# A helical minibinder on the surface of SsgA

The surface that this binder covers on the sporulation and cell division protein SsgA has two main parts. One is a helical stretch near the C-terminus, rich in leucine. The other is a patch of β-strands bordered by acidic loops and another helix. The binder, a chain of 68 residues, spans both with three helices and their adjoining loops.

Target sequence: MRPSKVAITGLPVQLLLSPGAVLMPLRMDLAYDPGDPYAVRVLFTYPDTRRTVEWIMGRDLLAAGMAEPAGEGDVRIWPARTAARDAVHIRLSGLTGTALFEAPAEEIAAFLRATEAVVPSGTESRHLDMGALLTHLLAEG

Starting binder sequence: SLIYRYLARFFRSPEDLRYLREQVRELRDFIRRLRRADGGDDGVAEAKAMIAALFDEVAAPTFNPPPQ

The predicted pose of the binder on its target:
């Protein structure tokens, strides 16, 4: 049996365009492939242009950000409480600027739990061919 | 290298990518010295563990929000 991929699609998220007011609804997909065990692939889909943007982030970084502020670089994640439901804020900094997204915490947590069932944290390296990685590393001139 | 290409996906800034390239080069150089000193199975196992540690570090960046 091949290791199961985990995905959740079509999560409603909000892009926060300015402090205090402007929200733009988007869709977010999350994907996890056991063959790429450290990474969560995040795909944002903008409804007005149908443009998509993909980001790679560490599974451990995303999980840490669900509980308390996490990240020092281009991806920063922290929990947020709203009147309606728990959320998580995801700040992404790229060459064209910084974007802040508000996403549903419960669904992201369920996604992460499903990834843990397939590849428990701390066992990720078992899903990589370390011998091949070492061989390629030593073949560099 | 394959390690660099895999780990570079986690970064966007040129500074972070340069740092990653340096870390991968330093790891390679250290492992080459280690293997010259201990070419047996223990040296290979240690080298693989060092690669895994780099993956762990890159995938789980340290906690600190930047100043605005």
């Amino acid at each position: 049996m091949r290791p199961s991929k985990v995905a959740i699609t079509g999560l409603p998220v909000q892009l926060l365009l300015s402090p205090g007011a402007v929200l733009m609804p988007l869709r977010m997909d999350l994907a996890y492939d056991p063959g790429d065990p450290y990474a969560v692939r995040v795909l944002f889909t903008y409804p007005d242009t149908r443009r998509t943007v993909e980001w790679i982030m560490g599974r451990d970084l995303l999980a840490a950000g669900m509980a308390e502020p996490a990240g020092e670089g281009d991806v920063r994640i922290w929990p947020a409480r709203t009147a309606a439901r728990d959320a998580v804020h995801i700040r992404l900094s790229g060459l064209t600027g910084t974007a802040l997204f508000e996403a549903p915490a419960e669904e992201i947590a369920a996604f992460l739990r499903a990834t843990e069932a397939v590849v428990p944290s701390g066992t990720e390296s078992r899903h990589l061919d370390m011998g091949a990685l070492l061989t390629h590393l030593l073949a560099e001139g | 290298s394959l390690i660099y290409r895999y780990l570079a996906r986690f970064f966007r800034s040129p500074e972070d990518l340069r740092y990653l390239r340096e870390q991968v080069r330093e790891l390679r150089d250290f492992i080459r010295r280690l293997r010259r000193a201990d070419g047996g199975d223990d040296g290979v196992a240690e080298a693989k563990a060092m690669i895994a540690a780099l993956f762990d570090e890159v995938a789980a960046p340290t906690f600190n929000p930047p100043p605005q």

Every structure here is computed, as is the direction of every change in binding, and none has been checked by experiment. Each mutant carries one edit and is compared with the working design, the highest-ranking sequence up to that point, which at first is the starting binder.

## The target's C-terminal tail

The edit S1R, at the binder's N-terminus, gives a large predicted loss. Serine rests against target E140, whereas the arginine mutant cannot be placed on the target with confidence. A positive side chain beside a glutamate looks attractive on paper, but without a reliable model of the complex, the cause of the loss remains open. The working design keeps S1.

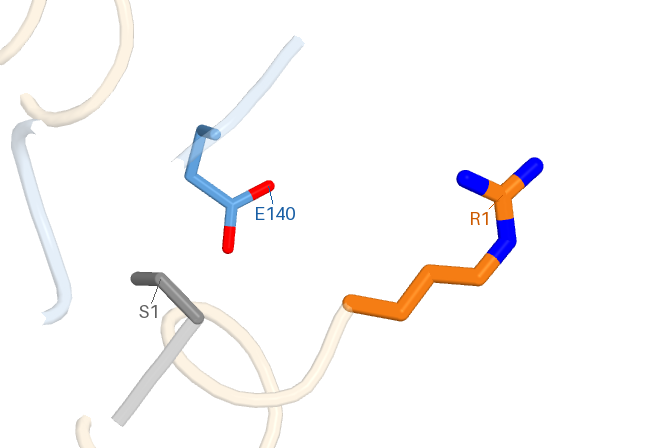
S1R laid onto the earlier design's pose near target E140, with the old side chain in gray, the new one in orange and target residues in blue. Only one of the repeated predictions is pictured each time, with dashes for its possible hydrogen bonds; the text goes by what most predictions agree on, which may be fewer bonds.

R32K, in the binder's second helix, ranks about level with the working design. Arginine donates hydrogen bonds to the backbone of target L138 and E140. Lysine instead lies against target L138 and bonds to the backbone of target G141. Either long, basic side chain appears able to find a backbone partner in this tail, and with no advantage predicted, the edit is not carried forward.

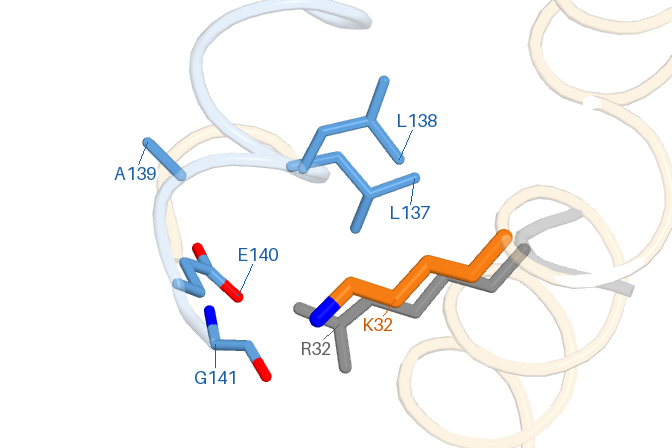
R32K beside the target's C-terminal residues, L137 through G141.

## The binder's loops and third helix

The mutant T62D, altered in the loop after the third helix, comes out far behind in the prediction. Neither threonine nor aspartate holds a steady contact with the target. Elsewhere, binder R35 gains a contact with target L138, and binder D56 settles against target Y38, so the contacts do not account for the result. Repulsion from nearby target E72 is one possibility. Threonine stays.

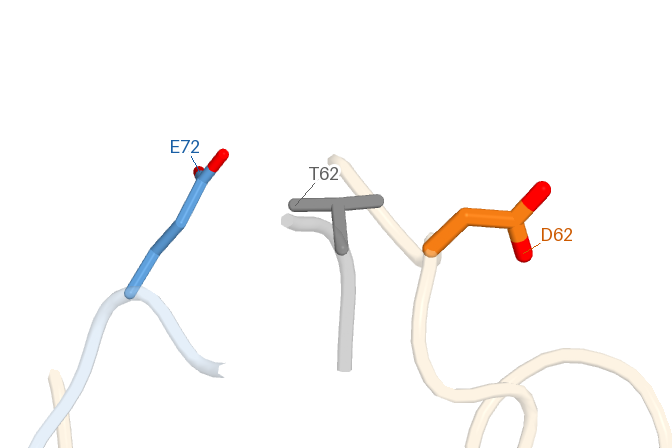
T62D, shown with target E72.

S13I, in the loop between the first two helices, is expected to hurt binding severely. Binder S13 makes a hydrogen bond to target D74 through its backbone, and the mutant yields no dependable bound arrangement. Isoleucine has the same backbone atoms, but a bulky, β-branched side chain favors different conformations and may distort the loop that presents them. The edit is set aside.

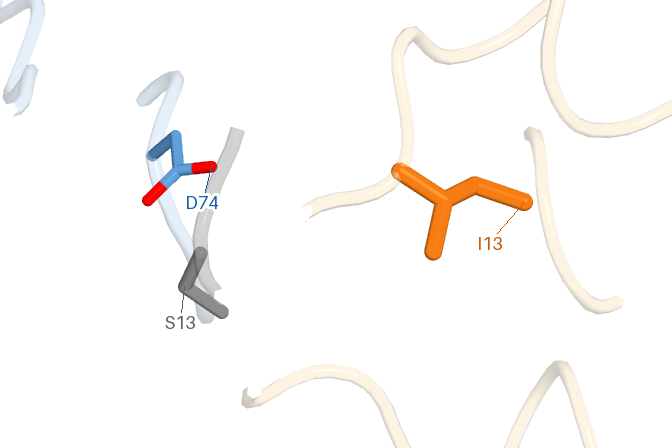
S13I laid onto the earlier design's pose, with target D74.

With A59V, in the third helix, the design ranks far lower. The alanine methyl group sits against target Y38, and once it is enlarged to valine, the binder's placement becomes uncertain. The space beside the ring may be too tight for two more methyl groups, and valine is also less suited to a helix. The working design retains alanine.

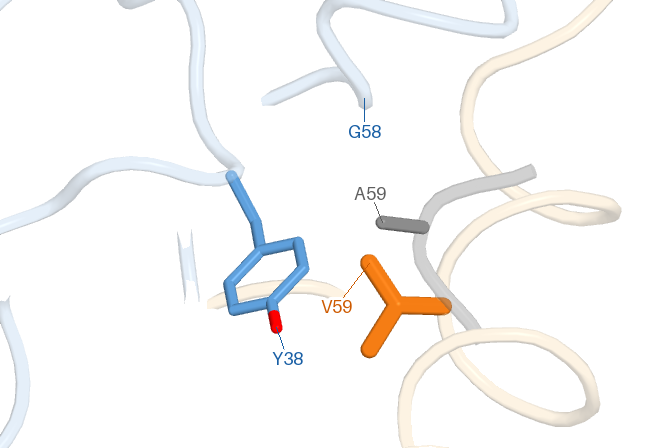
A59V laid onto the earlier design's pose, with target Y38 and G58.

A large predicted loss follows R12F, in the loop after the first helix. Binder R12 does three jobs: it hydrogen-bonds to the backbone of target E54, lies along target W55, and bonds through its own backbone to target D74. The mutant has no trustworthy pose to compare. Phenylalanine could in principle pack against a tryptophan, but its ring cannot donate a conventional hydrogen bond, which may be why it cannot stand in here. R12 remains.

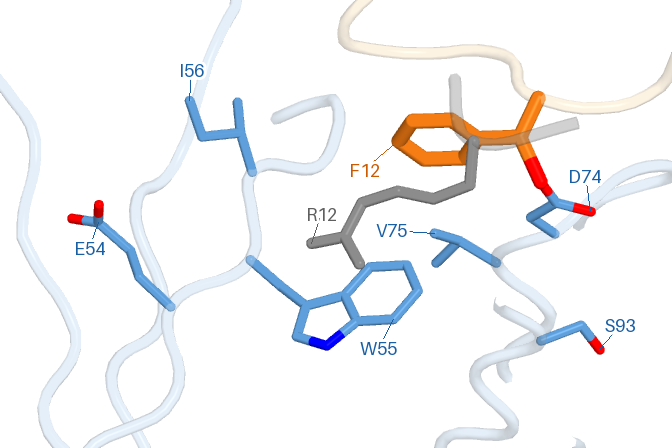
R12F among target E54, W55, I56, D74, V75 and S93.

A52P, in the middle of the third helix, falls far behind in the prediction and is dropped. Alanine only grazes target Y38, S125 and M130, so little direct contact is at stake, yet the proline mutant cannot be positioned reliably. The likely cause lies within the binder. Proline lacks the amide hydrogen that a helix needs, and a kink here could displace binder I51 and F55, both of which face the target.

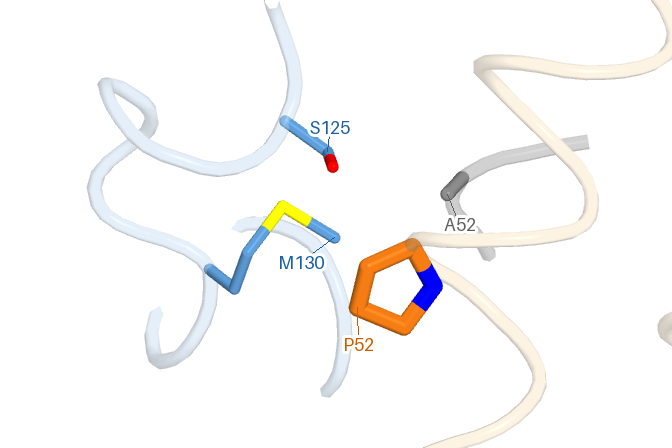
A52P, shown with target S125 and M130.

## The margins of the helical interface

R35L, in the second helix, brings a predicted gain, and this mutant becomes the working design. Arginine and leucine alike make only glancing contact with target L138, so no new interaction explains the improvement. Leucine suits a helix and may be a better neighbor for the target's nonpolar side chains. Removing a charge from this arginine-rich stretch could also ease repulsion within the binder.

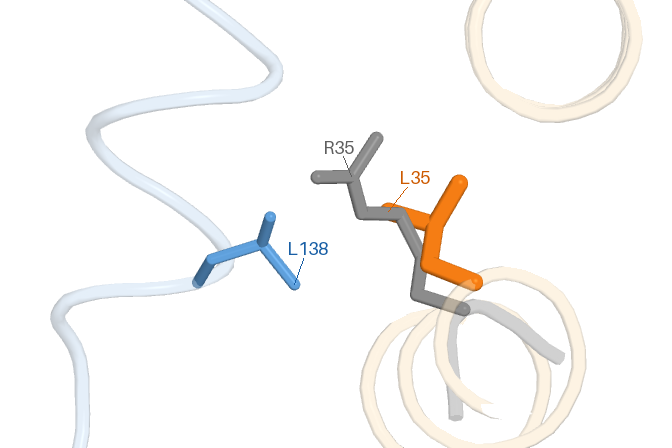
R35L beside target L138.

At the same position, L35F ranks lower than the new working design. Phenylalanine reaches further than leucine and presses against both target L134 and L138, while binder P61 loses a contact with target D60. Accommodating the ring may shift the binder at some cost elsewhere. More contact at one position need not improve the whole interface, and leucine is kept.

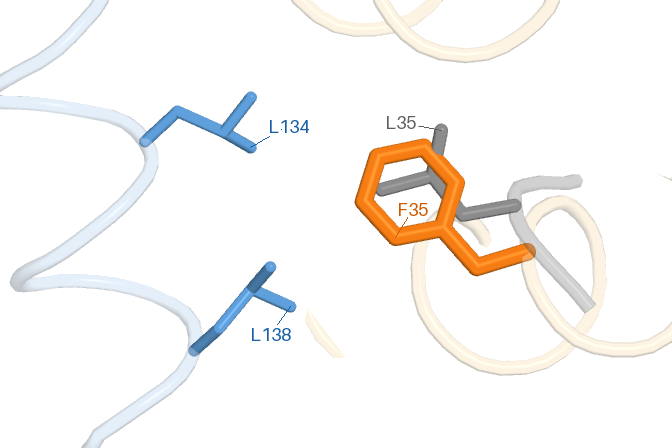
L35F, shown with target L134 and L138.

M50L, in the third helix, leaves the prediction essentially unchanged. Neither residue touches the target consistently, and both are nonpolar helix formers of similar size, so the exchange probably disturbs little. The working design continues with methionine.

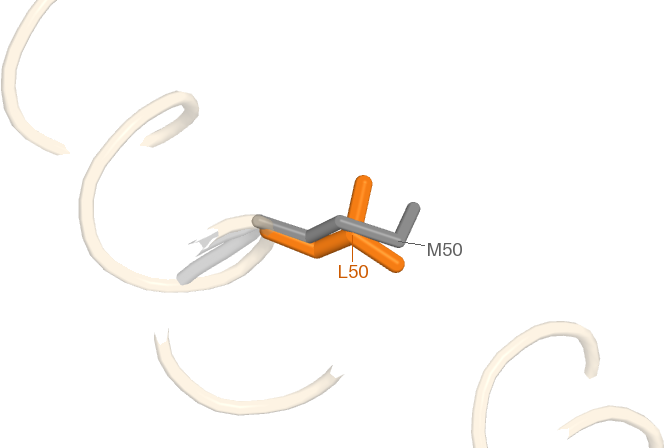
M50L, with no target residue close enough to be drawn.

## Around target Y38 and L61

The edit A59N is expected to hurt binding and is not adopted. Asparagine still rests against target Y38, as alanine does, but it brings a larger, polar group that gains no hydrogen bond to the target. Valine and asparagine differ in polarity, yet both rank below alanine. The simplest inference is that this position needs a small residue that favors a helix.

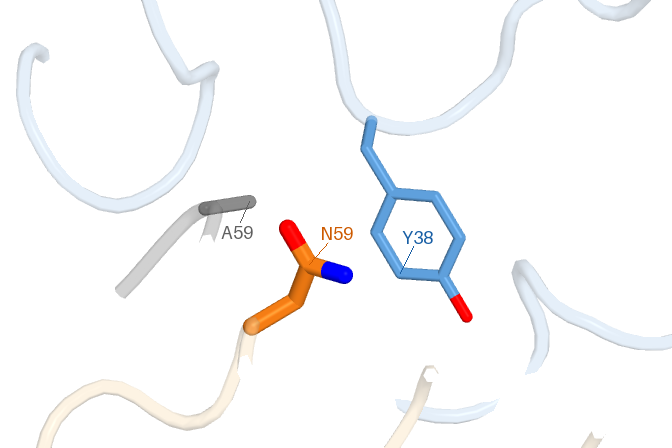
A59N beside target Y38.

F10H, in the first helix, produces a large predicted loss. Phenylalanine fits against target Y38, A39, I56, M57 and G58, whereas histidine merely brushes target Y38 and G58. Two hydrogen bonds also disappear, from binder R12 to the backbone of target E54 and from binder N64 to target E72. Binder D16 no longer lies close to the like charge of target D74, but any relief is evidently outweighed. The smaller, more polar ring seems unable to fill this largely nonpolar site, and F10 is retained.

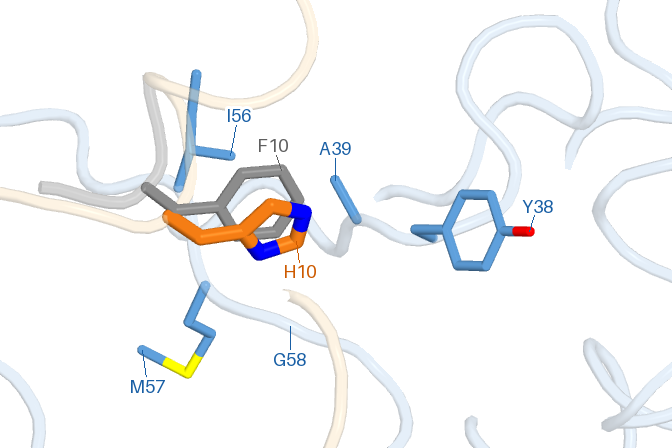
F10H among target Y38, A39, I56, M57 and G58.

P61V, in the loop after the third helix, comes out about even in the prediction. Proline contacts target D60, L61 and A64, while valine contacts target L61 and A70. A backbone-to-backbone hydrogen bond also forms between binder A59 and target L61. These changes appear to balance, and the edit is not taken up.

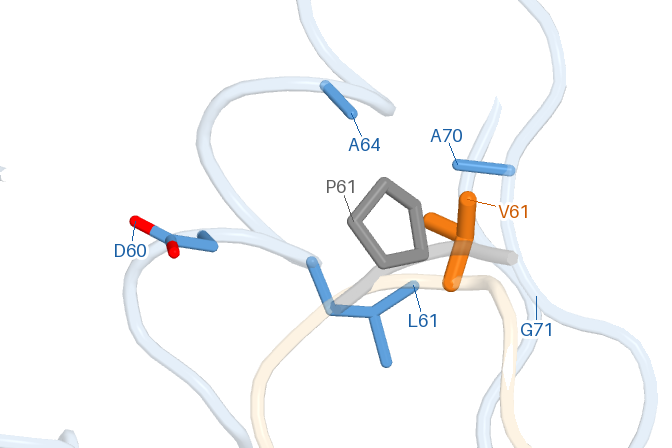
P61V, shown with target D60, L61, A64, A70 and G71.

The mutant R9L, altered in the first helix, ranks lower. Arginine forms a salt bridge with target D36 and leans on target I56. Leucine instead meets target Y38, A39, M57 and G58, and the binder shifts on the surface. Binder R5 takes over the salt bridge but comes close to the positive charge of target R41, and binder A52 gains a contact with target M130. Meanwhile, binder S1, I3 and F10 lose their packing against target E140, L133 and A39, respectively. Leucine seems to intrude on the site used by binder F10, unsettling contacts further away. Arginine stays.

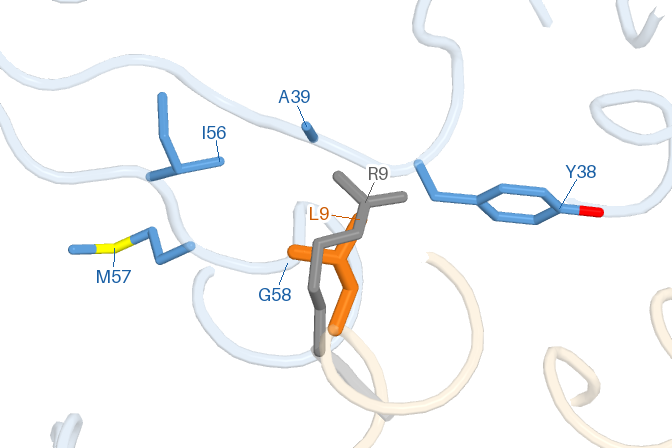
R9L with the old binder laid onto the new pose, near target Y38, A39, I56, M57 and G58.

F55I, in the third helix, is expected to hurt binding greatly. Phenylalanine bridges target Y38, L128 and L133, tying the tyrosine's loop to the C-terminal region. Isoleucine reaches only target Y38, and a new contact between binder A52 and target M130 does not compensate. Both side chains are hydrophobic, so the reach and flat shape of the ring are probably what matter. The working design keeps F55.

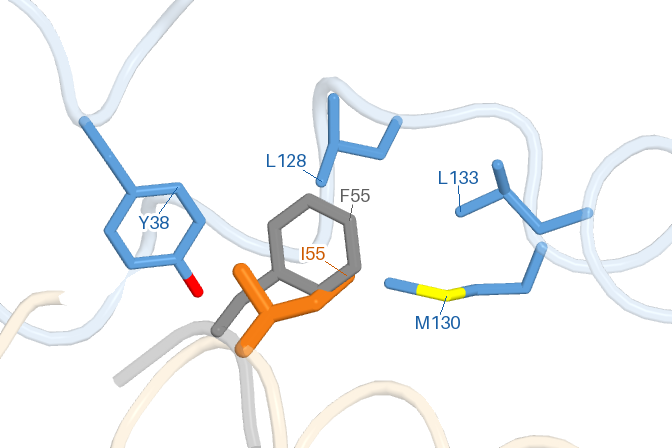
F55I among target Y38, L128, M130 and L133.

P61G, in the loop beyond the third helix, comes out ahead in the prediction and enters the working design. Glycine gives up proline's packing against target D60, L61 and A64, and only skims target L61, G71 and E72. Binder A59 gains the backbone hydrogen bond to target L61, while binder I51 loses contact with target L133 and binder D56 loses its hydrogen bond to target Y38. Valine allows the same backbone bond without a predicted gain, so that bond alone is not a sufficient explanation. Glycine's small size and conformational freedom may let it form with less strain.

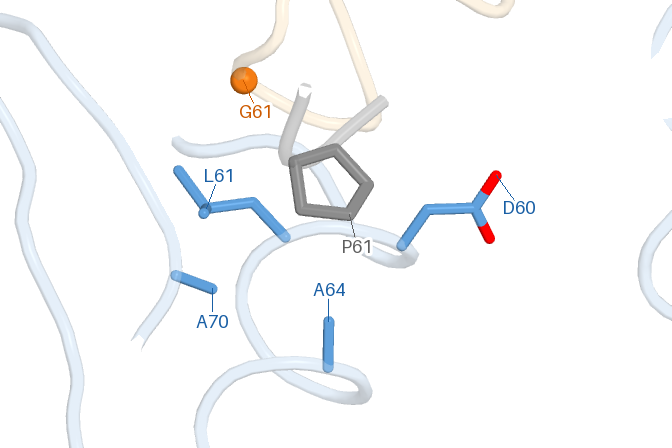
P61G, shown with target D60, L61, A64 and A70.

## The interface as a whole

The best design of the series carries R35L and P61G. It ranks far higher than the starting binder, and its interface is predicted with confidence.

Final binder sequence: SLIYRYLARFFRSPEDLRYLREQVRELRDFIRRLLRADGGDDGVAEAKAMIAALFDEVAAGTFNPPPQ

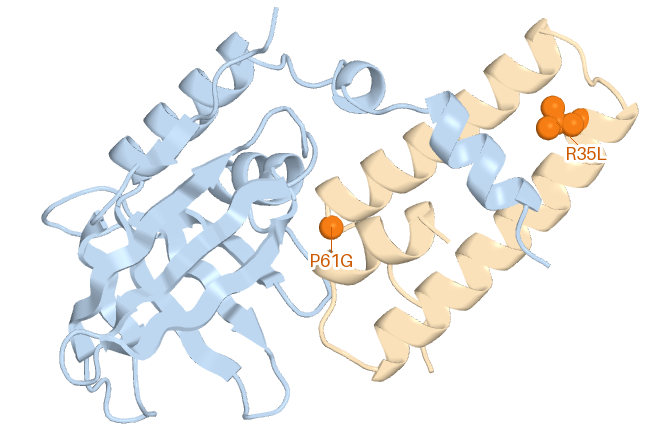
The whole final complex, with the target in pale blue, the binder in pale orange and the side chains changed by R35L and P61G as orange spheres.

The predictions favor a binder with two large, nonpolar aromatic rings around target Y38: F10, which also covers the neighboring strands, and F55, which extends to target L128 and L133. Binder I3, L27, I31, A47 and I51 cover the target's C-terminal helix in the model, although no mutant tests them. At the polar border, the preferred binder residues are arginine at 9, paired with target D36, arginine at 12, bonded to the backbone of target E54, and serine at 1 and 13.

Small residues are favored where the binder's backbone approaches target L61, with alanine at 59 and glycine at 61. Leucine ranks above both arginine and phenylalanine at binder position 35, while position 32 accepts arginine or lysine and position 50 methionine or leucine. The predictions argue against proline within the third helix, aspartate at 62, added bulk at 1, 13 or 59, nonpolar replacements for the arginines at 9 and 12, and smaller substitutes for either central phenylalanine.